Side-chain substitutions in a minibinder against a pyridoxamine 5'-phosphate oxidase family protein

The binder covered a patch of its target made up of an arginine-rich helix, a loop carrying a proline and an aspartate, and the strands nearby. That target was a pyridoxamine 5'-phosphate oxidase family protein from Streptomycetaceae.

Target sequence: MSTPRAEHEAALALLAAVPYGRLALTREALPHMAVTRHIVTPDGHLILRTHKGWDIHRSADGAVVAYVADNTASGQPEAWAVQLTGTAYAMTPTRAQRMRFGEQPAAADGVPFEPVYLRIEPGYATSYRVSGLPQ

Starting minibinder, 82 residues: GRFELEEVEESVSRSRGSTTVEIFFESKDGRVYIDLYIIRKDGKVRFTVRAIELDENGRPERSDPREISEEEAREFLRELLR

Structure prediction before any mutation:
């Protein structure tokens, strides 16, 4: 049995192991979902890279959001998913952080990809696991 | 080798009760970077370091952070700032 702090730290470690997740937010009173590239900073925050043209960052700035990542499509028999909830803020990443994101997509929906960034300060993070996934 | 200080960034997380300083160094030939985090939380201080090397196309190779001791962090800072 793990403590809430240990469970939170384990969830962040799983998030750090994959490059993409799904952001959930409210936009004009409706739920919205977006696939975003993320990194986890050593102090336990997430930084997301999204496309400016999707205009997600304006709705997310200052809002409580949810973020999910998983390895269920990895082909591994052991699968996990992580969910966190936290407040998101628009931000400009440091040069070191931008380097960790690496190359960006060339285009999004037929226009050049234009990166914008959000920082999520996690309030809660949990994980769950399944074993013996059929291949 | 020989590094130059590129960036210092401080941030405060009120929800996590932590203060973070990121110190970023670049080698003079621009091919190696050192990213050091100093994280203060609950009266404790943690140090992590990540070395990022560029491949022949100028792209960062995959790197993992490593937690280091205070003694190791002081040694890195001494060498990187001399």

The binder faced the patch with four strands and their connecting loops. Its E6, F24, E26 and Y33 gathered around R95 of the target helix, while its Y37, I39 and T48 lay against target P42. Every structure and every effect on binding described here came from computation, with nothing measured in the lab. Each design was made from, and compared with, the best one so far, which I call the template.

P60A, in a binder loop, was predicted to diminish binding sharply. The proline had rested against target M99, and with alanine the model could not place the binder reliably. Proline both offers a nonpolar ring and restricts the backbone, so the cost may have been in packing, loop shape or both.

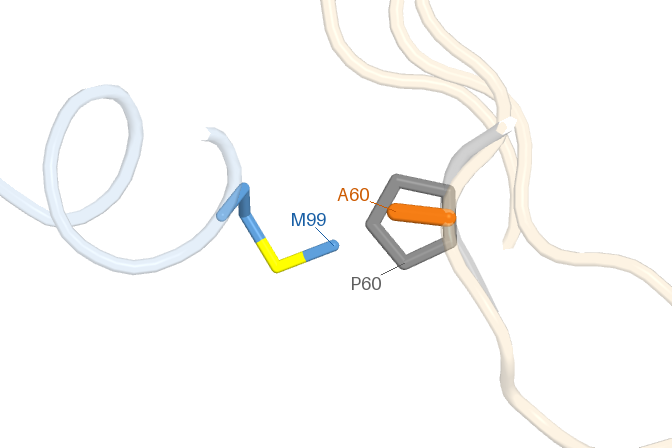
Binder P60A beside target M99, with the old side chain in gray, the new one in orange and the target in blue. In every panel, a dashed line is a polar contact in that particular model; the text follows the consensus of the predictions, so the two can differ.

With E22M on binder strand 2, the modelled interface deteriorated badly. The glutamate had leaned on target T94 and hydrogen bonded to it, whereas the variant had no dependable bound position. Methionine has similar reach but is a poor hydrogen bond acceptor, which suggests that the polar tip mattered.

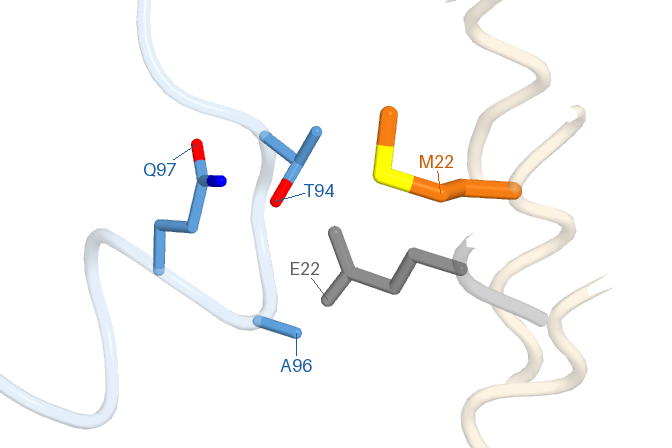
Binder E22M with target T94, A96 and Q97.

The loop substitution R59Y left the binder less likely to bind, by the model. Arginine had lain along target E103 and formed a salt bridge with it. Tyrosine has no positive charge to offer that carboxylate, a plausible cause, although the new complex was too uncertain to inspect for contacts.

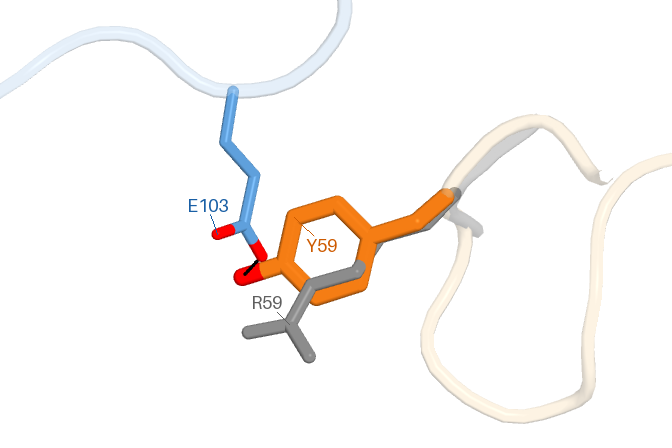
Binder R59Y near target E103.

D35G on strand 3 came together with D42S in a binder loop, and the calculation strongly disfavored the pair. Binder D35 had touched target A96, while binder D42 had no lasting partner on the target. No clear binding mode emerged. Glycine removes the side chain and tends to destabilize strands, but neither substitution was tried alone.

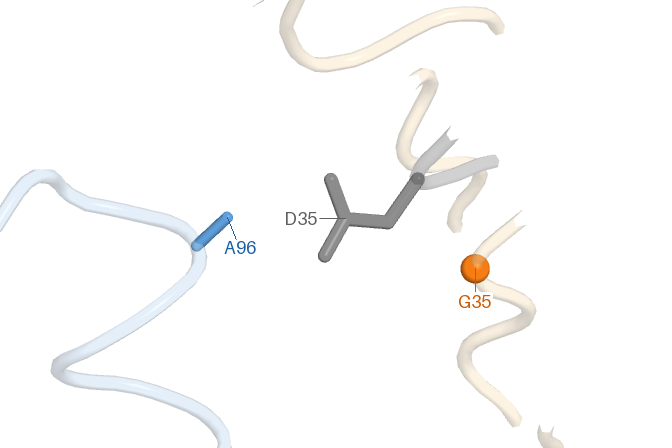
Binder D35G next to target A96.

F24L on strand 2 improved the modelled interface. The phenylalanine had contacted target R95, A96 and M99, and leucine kept R95 and A96 while giving up M99. A smaller nonpolar side chain may have fitted the helix more comfortably, though the contacts alone did not explain the gain. This design became the template.

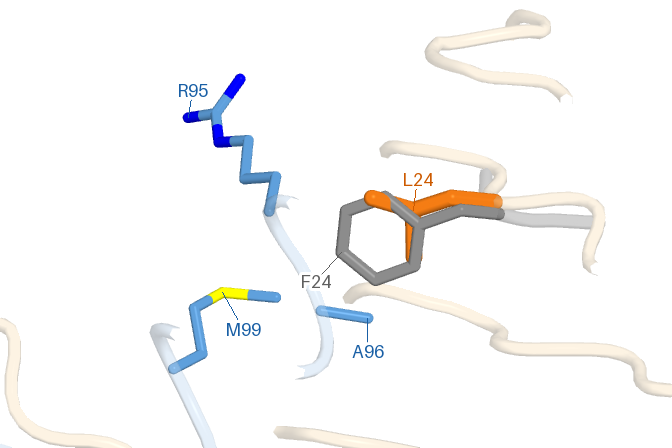
Binder F24L against target R95, A96 and M99.

R16Y, in the loop after strand 1, left predicted binding about the same. In the template, the arginine hydrogen bonded to target H8 and the backbone of target P122. Tyrosine instead settled against target G44, H45 and P122, apparently an even trade of polar contacts for packing. The template kept R16.

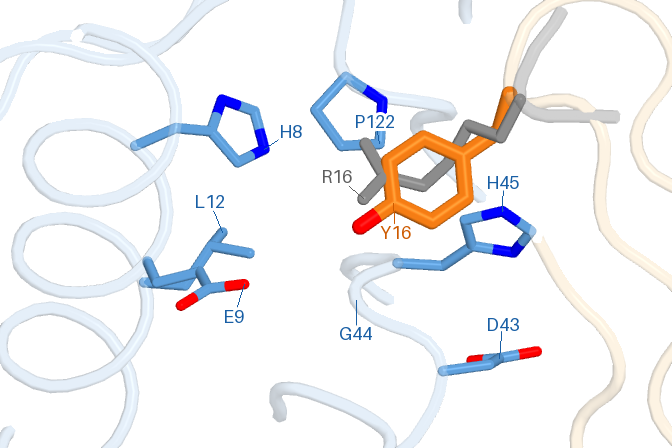
Binder R16Y among target residues including H8, G44, H45 and P122.

L24E was expected to reduce affinity greatly. The leucine on strand 2 had covered target R95 and A96, and the glutamate variant found no convincing placement. An acid beside an arginine can look attractive, but this site probably needed nonpolar contact, particularly as binder E6 and E26 already paired with that arginine.

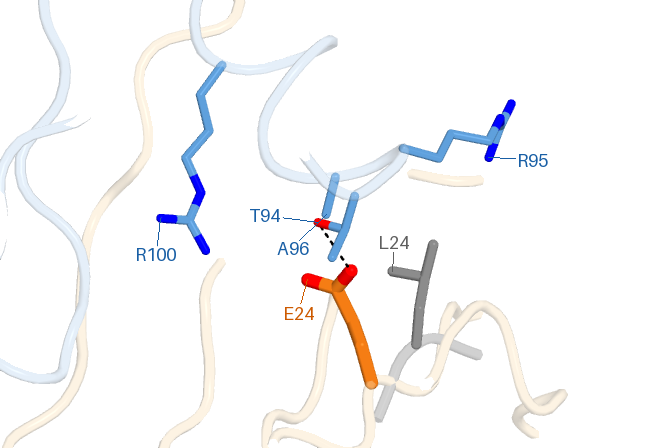
Binder L24E with target T94, R95, A96 and R100.

On strand 3, Y37Q made the design far less likely to bind, by the model. Tyrosine had sat against target P42 and hydrogen bonded to target Q97, and without it the docking became uncertain. Glutamine can also hydrogen bond, but it is shorter and lacks the aromatic face that often suits a proline.

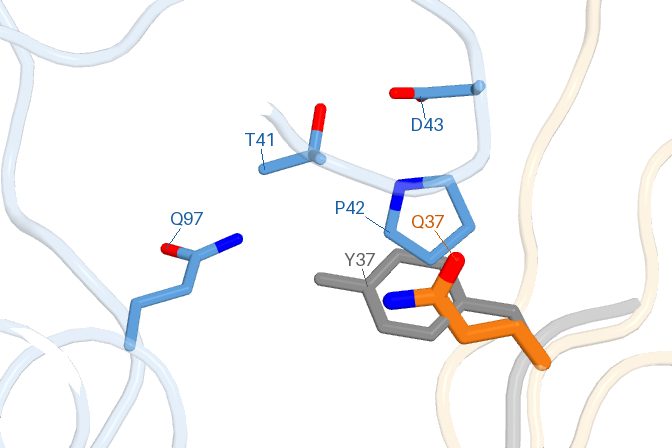
Binder Y37Q overlaid on the earlier design's pose, with target T41, P42, D43 and Q97.

R16Q was predicted to boost binding. Glutamine preserved the loop's hydrogen bond to the backbone of target P122 and exchanged target H8 for H45, while binder S13 lost its own bond to H45. The shorter, neutral amide may have matched these nearby polar groups better than arginine did. R16Q joined F24L in the template.

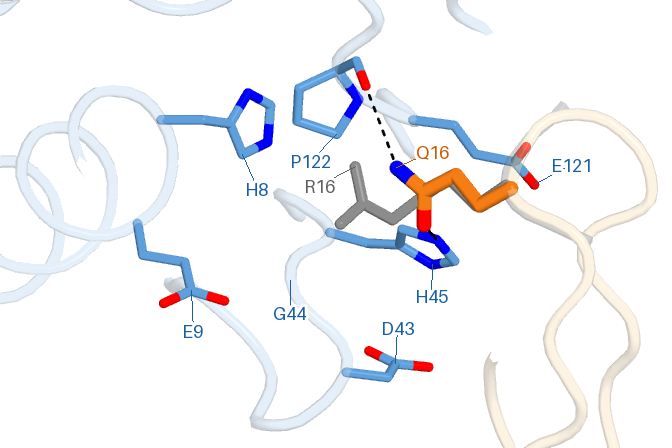
Binder R16Q with target residues including H8, H45, E121 and P122.

The calculation heavily disfavored R59N. The loop arginine had supplied packing and a salt bridge to target E103, and the asparagine variant could not be positioned with confidence. Since an aromatic and a small polar replacement had both fared poorly, the long, positively charged side chain seemed to be what counted.

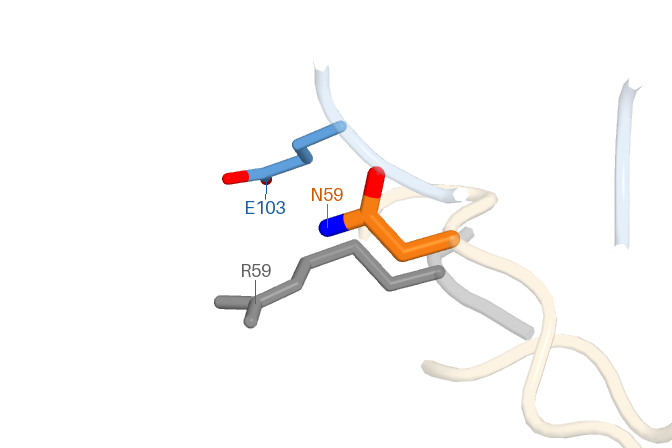
Binder R59N superimposed on the earlier design's pose, beside target E103.

S13N on strand 1 was expected to reduce affinity. The serine's hydrogen bond to target E121 gave way to asparagine packing against target H45. Binder S15 lost its bond to target E121 and binder Q16 its bond to H45, while new bonds ran from binder S11 to target D43 and from S15 to the target P122 backbone. The larger side chain apparently pushed this polar network into a poorer arrangement.

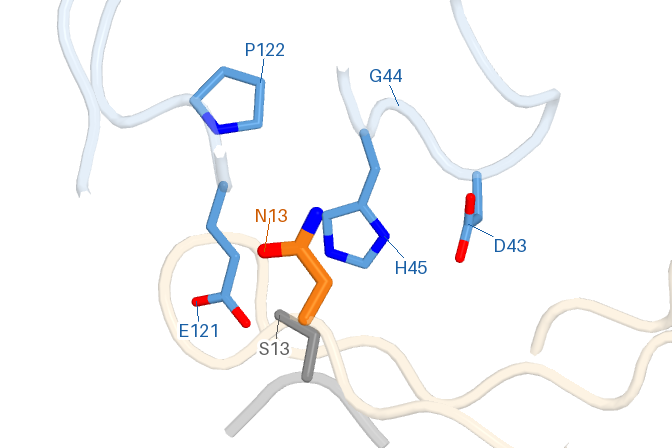
Binder S13N with target D43, G44, H45, E121 and P122.

After I39W on strand 3, the modelled interface deteriorated severely. Tryptophan contacted target P42 and D43 just as isoleucine had, but binder Q16 lost its hydrogen bonds to target H45 and P122. Binder R14 now met target Y89, and the backbone of binder R14 and S15 bonded to target E121. The bulky ring may have shifted that loop away from its better contacts.

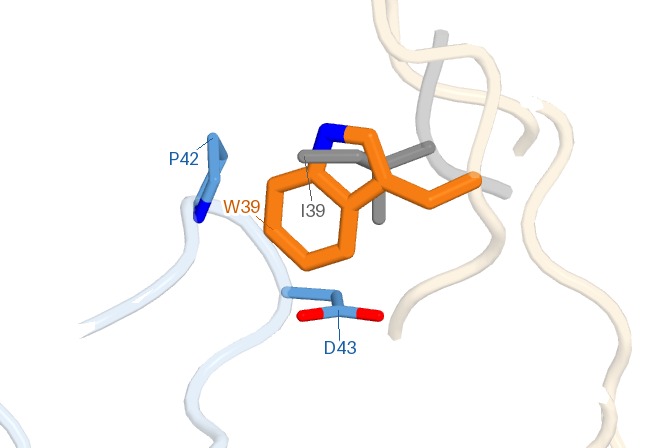
Binder I39W against target P42 and D43.

E9D and V12E, both on binder strand 1, were together expected to enhance affinity. Aspartate stayed against target T94, as glutamate had. The valine had made no consistent target contact, and its replacement only grazed target R119 and E121. Attraction to R119 was conceivable, but the contacts gave no clear explanation, and neither substitution could be credited alone. Both entered the template.

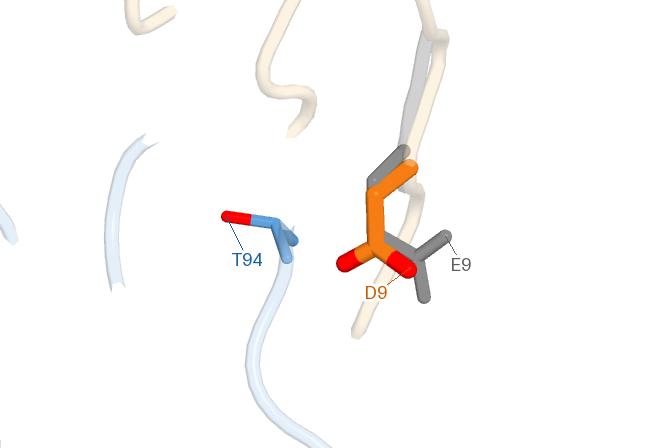
Binder E9D beside target T94.

Y37F was predicted to diminish binding steeply. The tyrosine had again combined packing on target P42 with a hydrogen bond to target Q97, and the variant yielded no trustworthy complex. Phenylalanine lacks only the hydroxyl, so this result, read alongside Y37Q, suggested that the site needed both the ring and its polar tip.

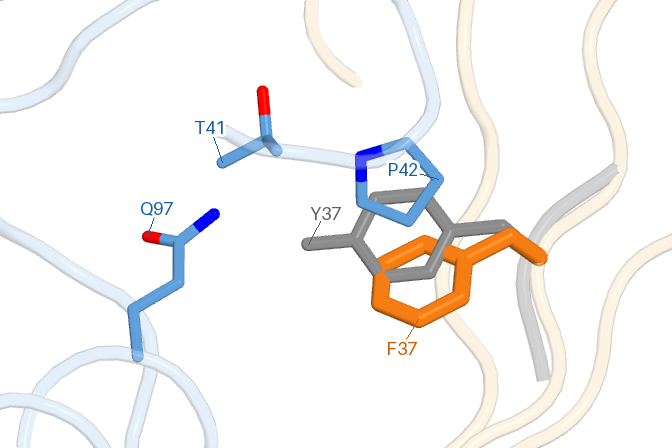
Binder Y37F laid onto the earlier design's pose, with target T41, P42 and Q97.

The calculation was largely indifferent to E6V on strand 1. Glutamate had packed and formed a salt bridge with target R95, which valine scarcely reached, and binder Y37 picked up a contact with target T41. That salt bridge appeared dispensable, perhaps because binder E26 also paired with R95. The template retained E6.

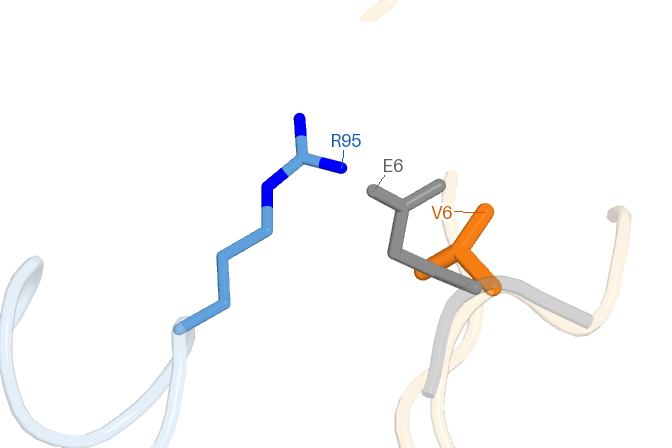
Binder E6V near target R95.

A design combining Q16Y in the loop with T48V on strand 4 was much less likely to bind, by the model. Tyrosine lay against target H45 and P122 and kept the bond to the P122 backbone, but not the one to H45. Valine touched target P42 as threonine had, while binder Y37 lost its bond to target Q97. The missing hydrogen bonds may explain the drop, which could not be assigned to either substitution.

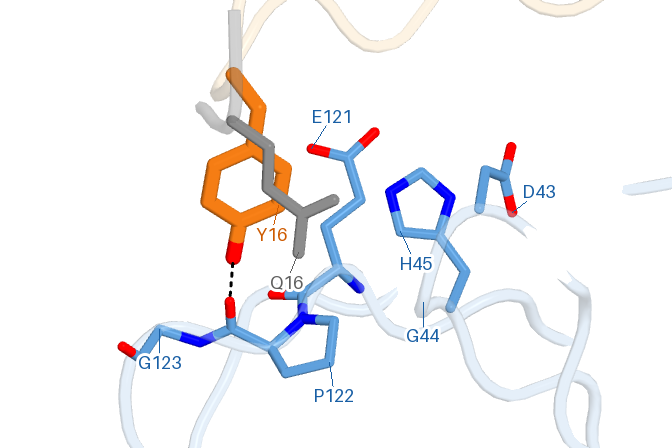
Binder Q16Y among target residues including H45, E121 and P122.

S15N made no appreciable difference to expected affinity. Both serine and asparagine hydrogen bonded from this loop position to target E121, so either small polar side chain seemed adequate. The template stayed as it was.

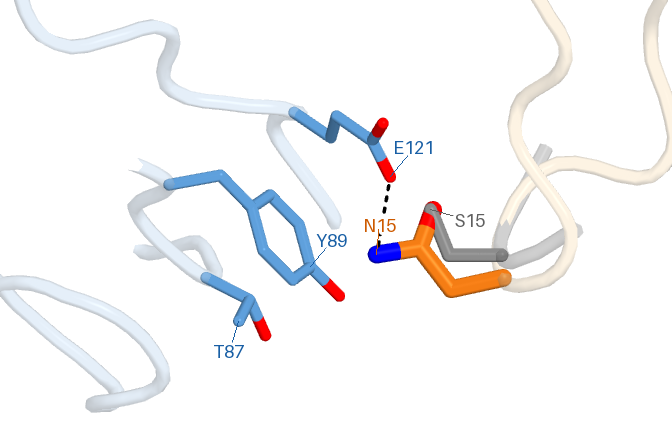
Binder S15N with target T87, Y89 and E121.

L24E, tried on the updated template, was strongly disfavored by the calculation once more. With the leucine that had rested on target R95 and A96 gone, the binder's position was again unresolved. The intervening substitutions had evidently not made a charge acceptable here.

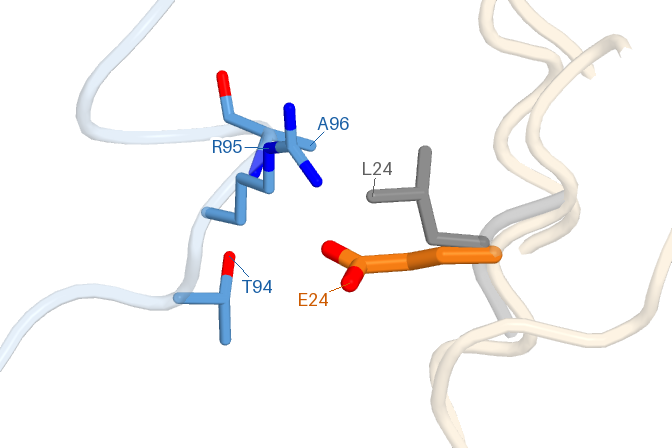
Binder L24E overlaid on the earlier design's pose, with target T94, R95 and A96.

With R31N in a loop and R50I on strand 4, the modelled interface held roughly steady. Binder position 31 had no persistent target contact before or after. Isoleucine removed a positive charge close to target R100, still touched that residue and also reached target P42, while binder E22 gained a hydrogen bond to target Q97. The contacts did not explain why this brought no net benefit, and the pair was not carried forward.

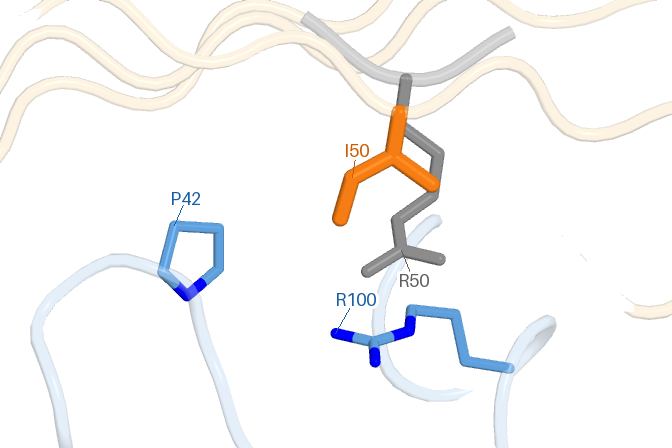
Binder R50I with target P42 and R100.

The best design overall carried E9D, V12E, R16Q and F24L. The calculation favored it over the starting binder by a wide margin, and its interface was predicted with confidence.

Final sequence: GRFELEEVDESESRSQGSTTVEILFESKDGRVYIDLYIIRKDGKVRFTVRAIELDENGRPERSDPREISEEEAREFLRELLR

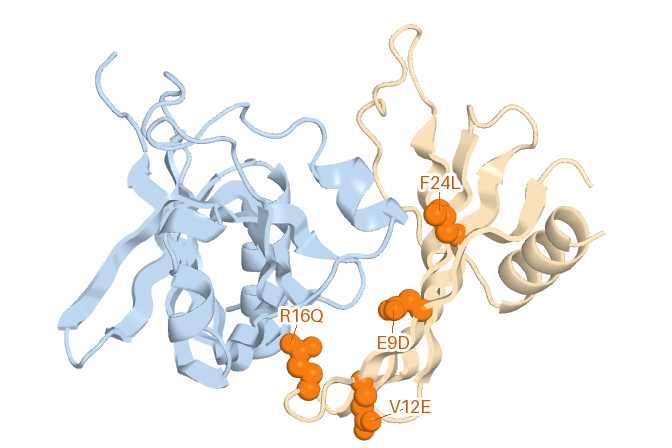
The whole final complex, with the target in pale blue, the binder in pale orange and the side chains that differ from the start as orange spheres.

Along the target helix, the predictions favored nonpolar packing flanked by specific polar partners. That meant leucine at binder position 24 against target R95 and A96, proline at 60 against target M99, glutamate at 22 for target T94, and arginine at 59 for target E103. Binder E26 and Y33 also engaged target R95 but were never varied, and binder D35 was changed only as part of a disfavored pair.

Around target P42, the model preferred tyrosine at binder position 37, with its hydroxyl available to target Q97, and isoleucine over tryptophan at 39. Near target H45, E121 and P122, it favored modest, neutral hydrogen bonding groups on the binder: serine at 13, serine or asparagine at 15, and glutamine at 16. Binder D9 and E12 were favored as a pair, while positions 6, 31 and 50 tolerated the substitutions tried.

The changes to avoid in the binder, by these predictions, were an acid at 24, alanine in place of P60, loss of the charge at 59, loss of the polar tip at 22, loss of either the ring or the hydroxyl at 37, and extra bulk at 13 or 39.